# Designing a minibinder for a Rothia tail assembly chaperone

How does a binder cover a greasy surface that has charged residues all around it? The tail assembly chaperone from Rothia poses this problem: its helices present leucine, isoleucine and valine next to aspartate, glutamate and arginine, so a partner has to bury hydrocarbon without stranding a charge away from water. The starting binder has 94 residues and three helices. Every structure and effect described here comes from a computed prediction, not a measurement.

Target sequence: MTKKVAAEPVVDLPEFTELDGHDLLIAPWELKTGQRTRLAGRLNVIRQLSEKHGEDSLEAMDGIADLLDFVSEHYATDPGAWEDWARDKQLDALVTLVGAYMQASGKSQPSSNQR

Starting binder: SEEVERALRKIRRELRIILVGKLDMYLDMFENGLSEEIERAFRRFLRRHERAKRRFYRAVRNGASAEELERFEREFYRFLREIRRLKRAARESQ

The two are predicted to dock like this:
Amino acid sequence: MTKKVAAEPVVDLPEFTELDGHDLLIAPWELKTGQRTRLAGRLNVIRQLSEKHGEDSLEAMDGIADLLDFVSEHYATDPGAWEDWARDKQLDALVTLVGAYMQASGKSQPSSNQR
Amino acid sequence: SEEVERALRKIRRELRIILVGKLDMYLDMFENGLSEEIERAFRRFLRRHERAKRRFYRAVRNGASAEELERFEREFYRFLREIRRLKRAARESQ
Repeated sequence: MTKKVAAEPVVDLPEFTELDGHDLLIAPWELKTGQRTRLAGRLNVIRQLSEKHGEDSLEAMDGIADLLDFVSEHYATDPGAWEDWARDKQLDALVTLVGAYMQASGKSQPSSNQR
Repeated sequence: SEEVERALRKIRRELRIILVGKLDMYLDMFENGLSEEIERAFRRFLRRHERAKRRFYRAVRNGASAEELERFEREFYRFLREIRRLKRAARESQ
């Protein structure tokens, strides 16, 4: 390394599979359309609560809690293990994992073949 | 101190708004896709915000002064405005 690049640092923003907790969820490329749609539906509820009550409202935060409960119940491969792991995590970390999960679910295998 | 508590309260509010904004962006990405430009901006936002959060939590653990927290508050307010702009751009591109 002969020169330092300081103008735009290369950021290691993790892909879903690099995030702590990723292996506790059903693989996102294996999600069926209904599973993805239901998860998106939960995000839509949060959007609606935020628009009605405010982005910083307790109602929006309750919606996020409901989203996390939904993930635990329907997307965790072992809900007990998920809850044990999640117990001491920051809310933002959990939400970031779910957001990345949804992003990854839209990006199945790059080849034309189905799994 | 009252100054520390006030700064923390403002920061926590801003973090909640940013959190909701991030979820909105993930929803738009899922439902409609994002333009290449907007997706790059959102990914840059996520990286920068994550780094800022890590610095903030470290500073709090180390007993950050009110002045340090006020600097973080201004930084998170800029992130809040940035995510709001990204949300508008995503909606208008649909």

All mutations are in the binder. Each mutant is compared with the baseline, the best design so far, and only an improvement is carried forward.

1. What is the verdict on Arg43 to Lys? It is predicted to be neutral, so the starting design remains the baseline. On helix 2, the arginine forms a salt bridge with target Glu15 but also lies near the positive charge of target Lys107. Lysine has neither interaction and rests against target Leu13. Losing an attraction together with a repulsion may leave little net change.

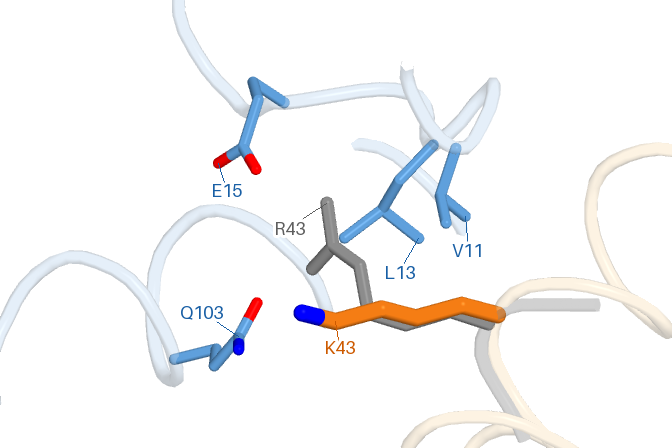
Arg43 to Lys near target Val11, Leu13, Glu15 and Gln103, with the old side chain gray, the new one orange and target residues blue. These views use one predicted model apiece and draw its polar contacts as dashes; only those that persist from model to model count as bonds in the text.

2. Is binding impaired by Lys53 to His? Not at all; predicted binding is enhanced, and this mutant becomes the baseline. The helix 2 lysine forms a salt bridge with target Asp92. Histidine gives that up but stays against Asp92, while touching and hydrogen bonding to target Gln90. An unfavorable approach of binder Glu50 to target Asp92 also disappears. A compact polar ring may suit this spot better than a flexible charged chain.

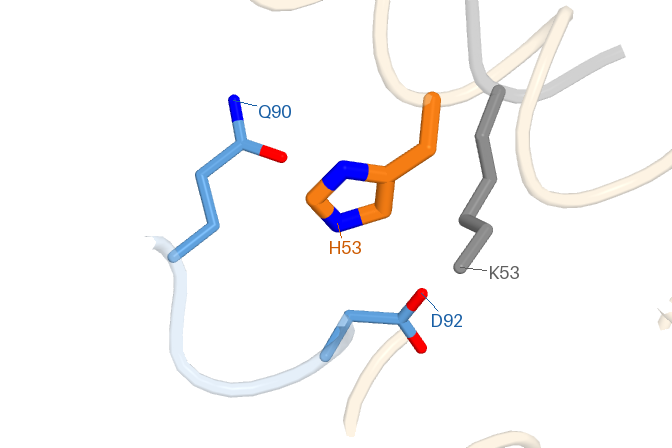
Lys53 to His, with target Gln90 and Asp92.

3. Would ordering Leu19 to Phe with Leu23 to Trp give a better binder? No, the prediction is a far worse one. Both leucines project from helix 1 into the hydrophobic patch. Phe19 loses target Ile64 and Val95, while Trp23 loses target Ile46 and reaches Leu67 and Val98. Binder Lys22 also loses its hydrogen bond to target Thr96. The rings may be too bulky for the helix to seat properly, though this pair cannot show how much each matters.

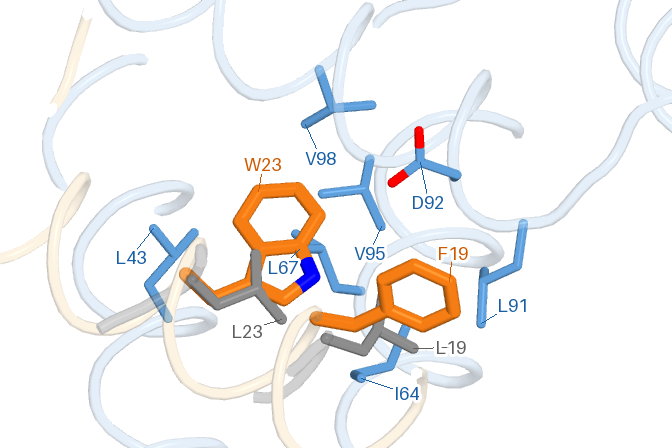
Leu19 to Phe and Leu23 to Trp, with target Leu43, Ile64, Leu91 and Val95.

4. How does predicted affinity respond to Arg16 to His? It holds steady. Either side chain on helix 1 lies against target Met61, but only arginine hydrogen bonds to the backbone of target Asp56. That bond appears dispensable, perhaps because water can take its place.

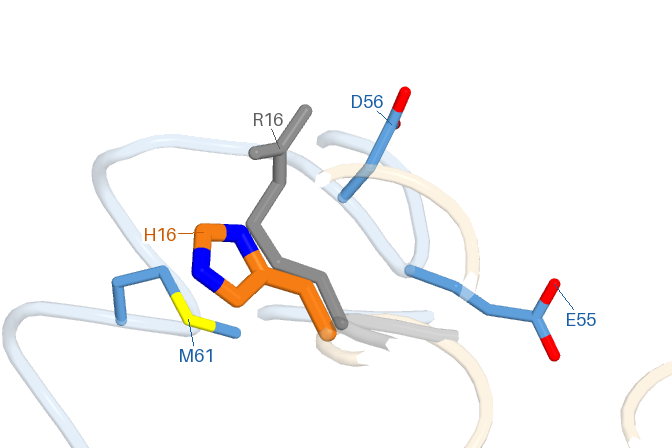
Arg16 to His, with target Glu55, Asp56 and Met61.

5. What is the verdict on Leu19 to Phe alone? It is computed to be detrimental. Phenylalanine keeps target Leu91 and Asp92 but again loses Ile64 and Val95. New contacts from binder Leu23 to target Leu67 and from binder Tyr26 to target Gln103 do not compensate. A flat ring probably cannot settle where the branched leucine does, even though both are hydrophobic.

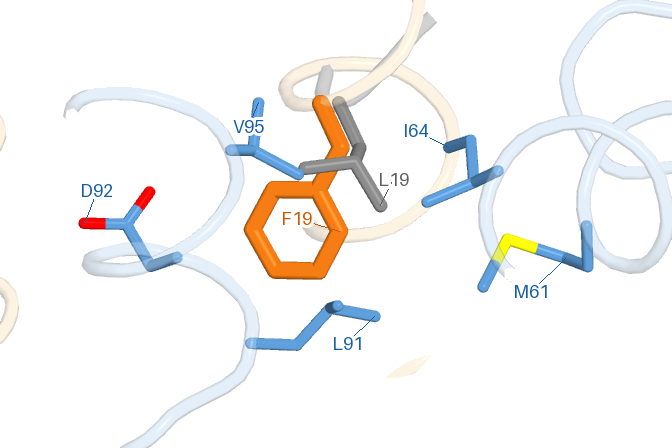
Leu19 to Phe, with target Ile64, Leu91, Asp92 and Val95.

6. Does Arg91 to Tyr impair binding? No, modelled binding is preserved. This helix 3 arginine sits near target Arg47, a like charge, whereas tyrosine finds no lasting partner. Elsewhere, the binder's own Arg47 comes to touch target Asp12. Removing a repulsion sounds useful, but this one may already be screened by solvent.

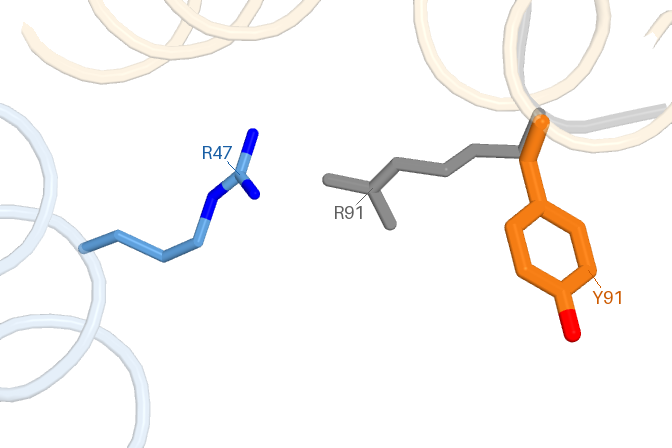
Arg91 to Tyr, with target Arg47.

7. Would Met29 to Val with Phe30 to Leu make a better binder? No, a worse one is expected. On helix 1, valine keeps the methionine's contact with target Gln103. Leucine still meets target Ala40 and Met102 but falls short of Arg36, and binder Leu23 trades target Ile46 for Leu67. Smaller side chains may cover this surface less well, and valine is a poorer helix former, but neither mutation is isolated.

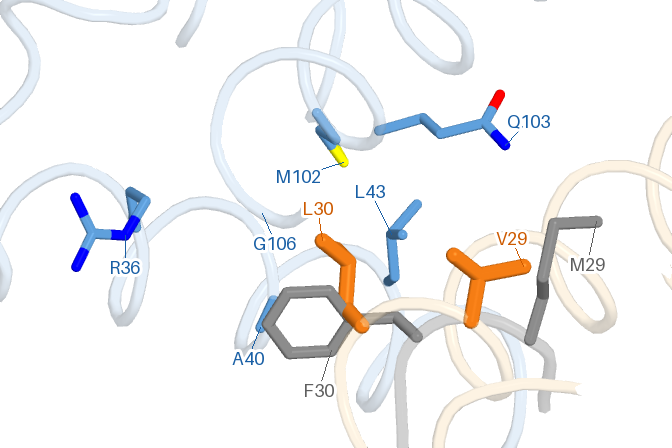
Met29 to Val and Phe30 to Leu, with target Arg36, Ala40, Met102 and Gln103.

8. What happens to predicted affinity with Tyr26 to Gln and Leu27 to Ile? It falls sharply. The helix 1 tyrosine lies over target Gly99 and Ala100, small residues that leave room for a ring, and glutamine retains only Gly99. Isoleucine keeps target Leu43, Asn44 and Arg47 but loses Ala40. A hydrogen bond gained between binder Glu31 and target Asn44 does not rescue the mutant. Poorer nonpolar coverage is a plausible cause, arising from either mutation or both.

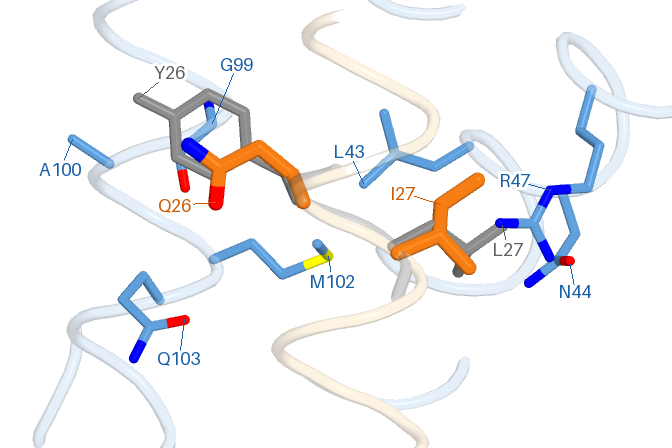
Tyr26 to Gln and Leu27 to Ile, with target Leu43, Asn44, Gly99 and Ala100.

9. What is the verdict on Tyr57 to Arg? The prediction is neutral. Both side chains reach from helix 2 to lean on target Gln90, and binder Phe30 picks up a contact with target Gly106. Touching Gln90 apparently does not require an aromatic ring at this position.

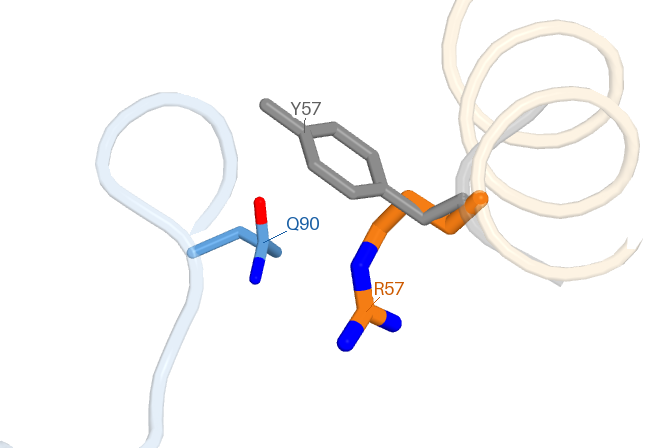
Tyr57 to Arg, with target Gln90.

10. Is binding impaired by Leu23 to Ile with Glu39 to Ile? No, it is predicted to be preserved. Ile23 meets target Leu43, Ile46, Ile64 and Val95, just as leucine does. On helix 2, Glu39 only grazes target Gln103 and Lys107, and its replacement makes no persistent contact. The hydrophobic patch seems to accept different branching at binder position 23 when the volume stays the same.

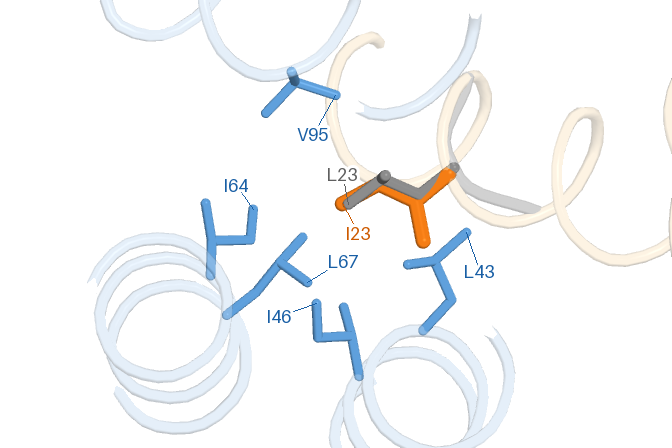
Leu23 to Ile, with target Leu43, Ile46, Ile64 and Val95.

11. Would ordering His49 to Lys with Arg84 to Tyr improve on the baseline? No, the computed result is a far worse binder. On helix 2, lysine turns a hydrogen bond with target Asp92 into a salt bridge. On helix 3, tyrosine replaces a salt bridge to target Glu55 with a hydrogen bond and close contact. Binder His53 stops nestling against target Gln90, although other contacts appear. These exchanges do not readily explain so large a drop.

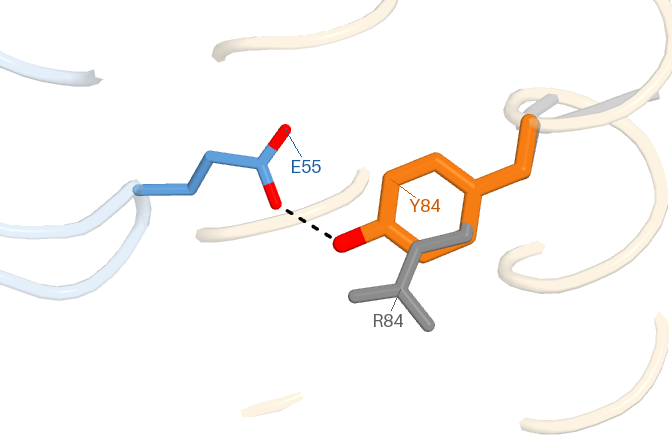
Arg84 to Tyr, with target Glu55.

12. How does Arg13 to Lys change predicted affinity? It stays level. From helix 1, lysine reproduces both the arginine's close contact and its salt bridge with target Asp56. Each offers a positive charge on a long arm, which likely makes them interchangeable here.

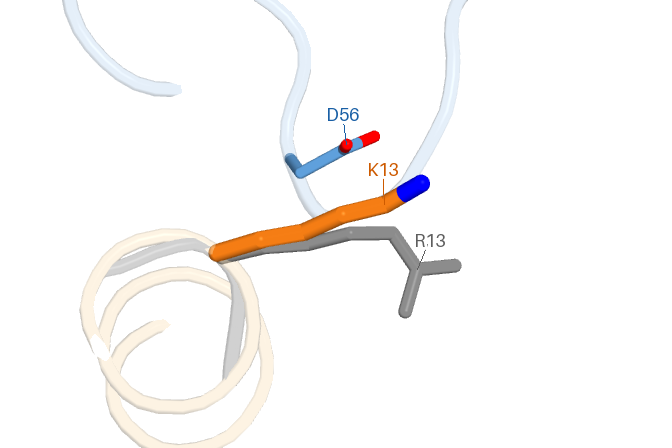
Arg13 to Lys, with target Asp56.

13. What is the verdict on Phe30 to Tyr with Arg43 to Ala? The pair is predicted to be beneficial, and both join His53 in the baseline. Tyr30 keeps target Ala40 and Met102 while losing Arg36, so that contact seems inessential. Ala43 removes a positive charge near target Lys107 and fits against target Val11, Asp12 and Leu13. Binder Lys22 and Leu23 also gain contacts. A small side chain may let the target loop approach helix 2, but the gain cannot be assigned to either mutation alone.

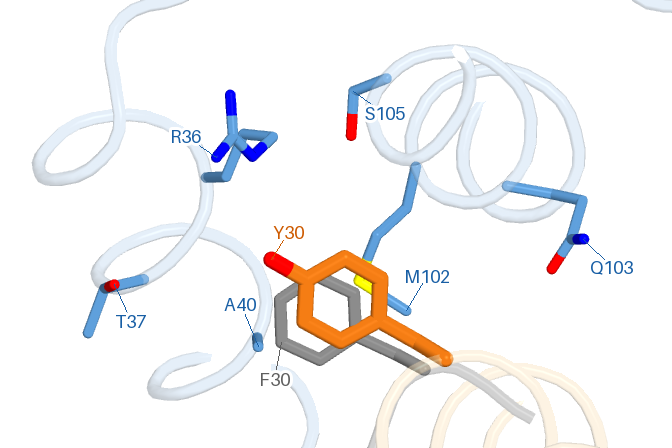
Phe30 to Tyr, with target Arg36, Ala40, Met102 and Gln103.

14. Is binding impaired by Leu23 to Trp alone? Yes, predicted binding is severely impaired. Tryptophan reaches target Val98 but loses Ile46, and binder Leu19 parts from target Asp92. Since isoleucine is tolerated here in mutant 10, excess bulk is the likely cause. This mutation probably contributes to the large loss in mutant 3 as well.

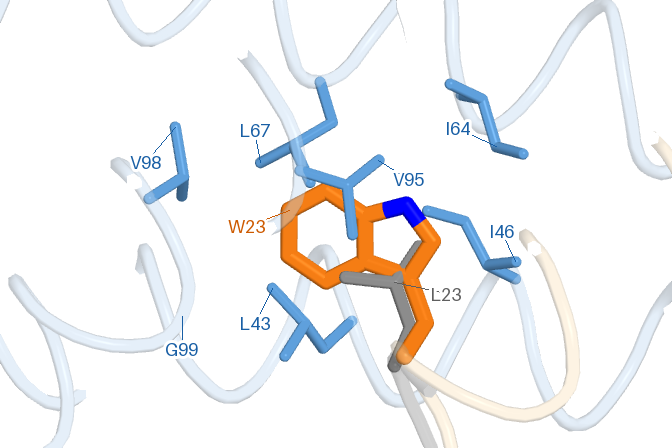
Leu23 to Trp, with target Leu43, Ile46, Ile64, Leu67, Val95 and Val98.

15. Would Arg84 to Tyr alone give a better binder? No, an equivalent one is expected. Tyrosine again swaps the salt bridge with target Glu55 for a hydrogen bond and close contact, apparently an even trade. This points to His49 to Lys, or the combination, as the trouble in mutant 11, with some doubt because the baseline has since changed.

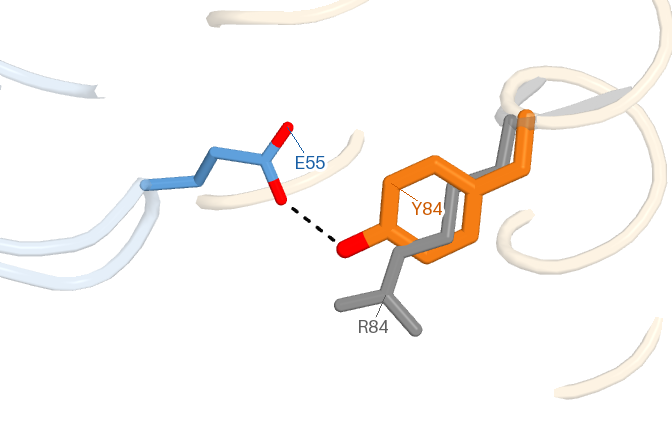
Arg84 to Tyr, beside target Glu55.

16. What do Glu39 to Gln and Arg47 to Ala do to predicted affinity? It holds steady. Both positions on helix 2 face the target's N-terminal loop. Glutamine keeps the contact with target Leu13, while alanine loses the hydrogen bond to the backbone of target Asp12 and only brushes Val11. The binder arginine's hold on this loop seems to add little.

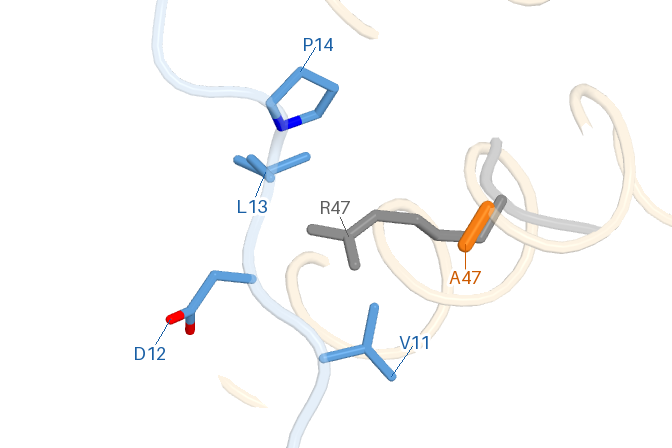
Binder Arg47 to Ala, with target Val11, Asp12, Leu13 and Pro14.

17. What is the verdict on Asp28 to Pro? It is predicted to be detrimental. The aspartate's salt bridge to target Arg47 vanishes, as does the backbone hydrogen bond from binder Asp24 to that arginine. Binder Leu19 and Lys22 lose contacts too. Proline lacks the amide hydrogen that a helix needs, so distortion of helix 1 may matter as well as the missing charge.

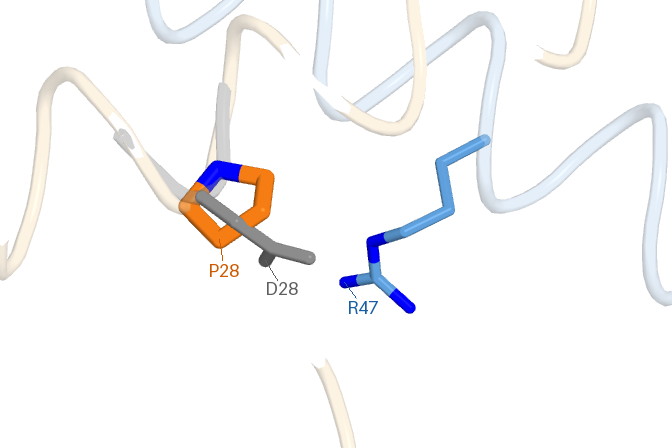
Asp28 to Pro, with target Arg47.

18. Is binding impaired by Ile17 to Val with Tyr57 to Glu? No, computed binding is preserved. On helix 1, valine still touches target Glu55 and Asp56, and on helix 2, glutamate keeps the tyrosine's contact and hydrogen bond with target Gln90. Binder Arg13 loses its salt bridge to target Asp56 at no evident cost, which suggests that this edge of the site is forgiving.

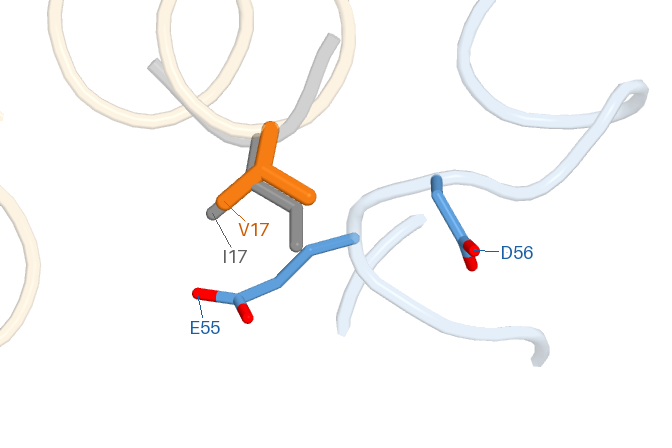
Ile17 to Val, with target Glu55 and Asp56.

The best design is mutant 13, which carries Lys53 to His, Phe30 to Tyr and Arg43 to Ala. It is predicted to bind far better than the starting design, and its interface is modelled with confidence.

Final binder: SEEVERALRKIRRELRIILVGKLDMYLDMYENGLSEEIERAFARFLRRHERAHRRFYRAVRNGASAEELERFEREFYRFLREIRRLKRAARESQ

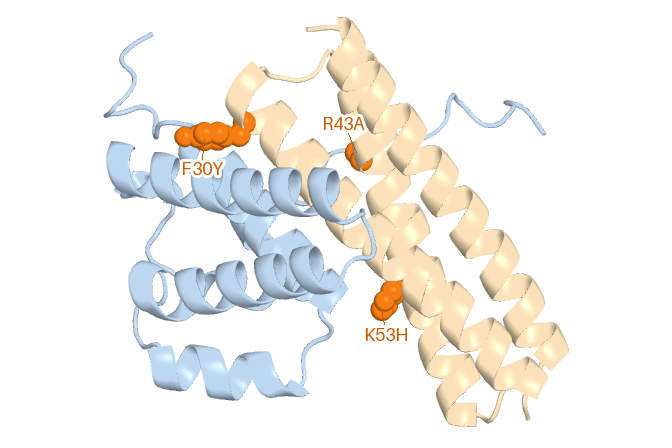
The final complex, with the target pale blue, the binder pale orange and side chains that differ from the start as orange spheres.

What, then, does this target want? The predictions favor a closely fitted hydrophobic face on binder helix 1. Leu19 and a leucine-sized aliphatic residue at position 23 cover the patch formed by target Leu43, Ile46, Ile64, Leu91 and Val95. Binder Tyr26, Leu27, Met29 and an aromatic residue at position 30 extend that face toward target Gly99, Ala40 and Met102, although the evidence for them comes only from paired mutations. Alongside, binder Asp24 and Asp28 supply negative charge for target Arg47.

On helix 2, the predictions favor histidine at position 53, against target Gln90 and Asp92, and alanine at position 43, against the target loop, at least in company with Tyr30. Binder positions 13, 16, 17, 39, 47, 57, 84 and 91 accept the replacements tried without predicted gain. The changes to avoid are large rings at positions 19 and 23, proline within helix 1, the paired replacements at 26 and 27, smaller residues at 29 and 30 together, and probably lysine at 49. Overall, the predictions favor preserving the shape of the hydrophobic center, while several salt bridges around it can be traded away.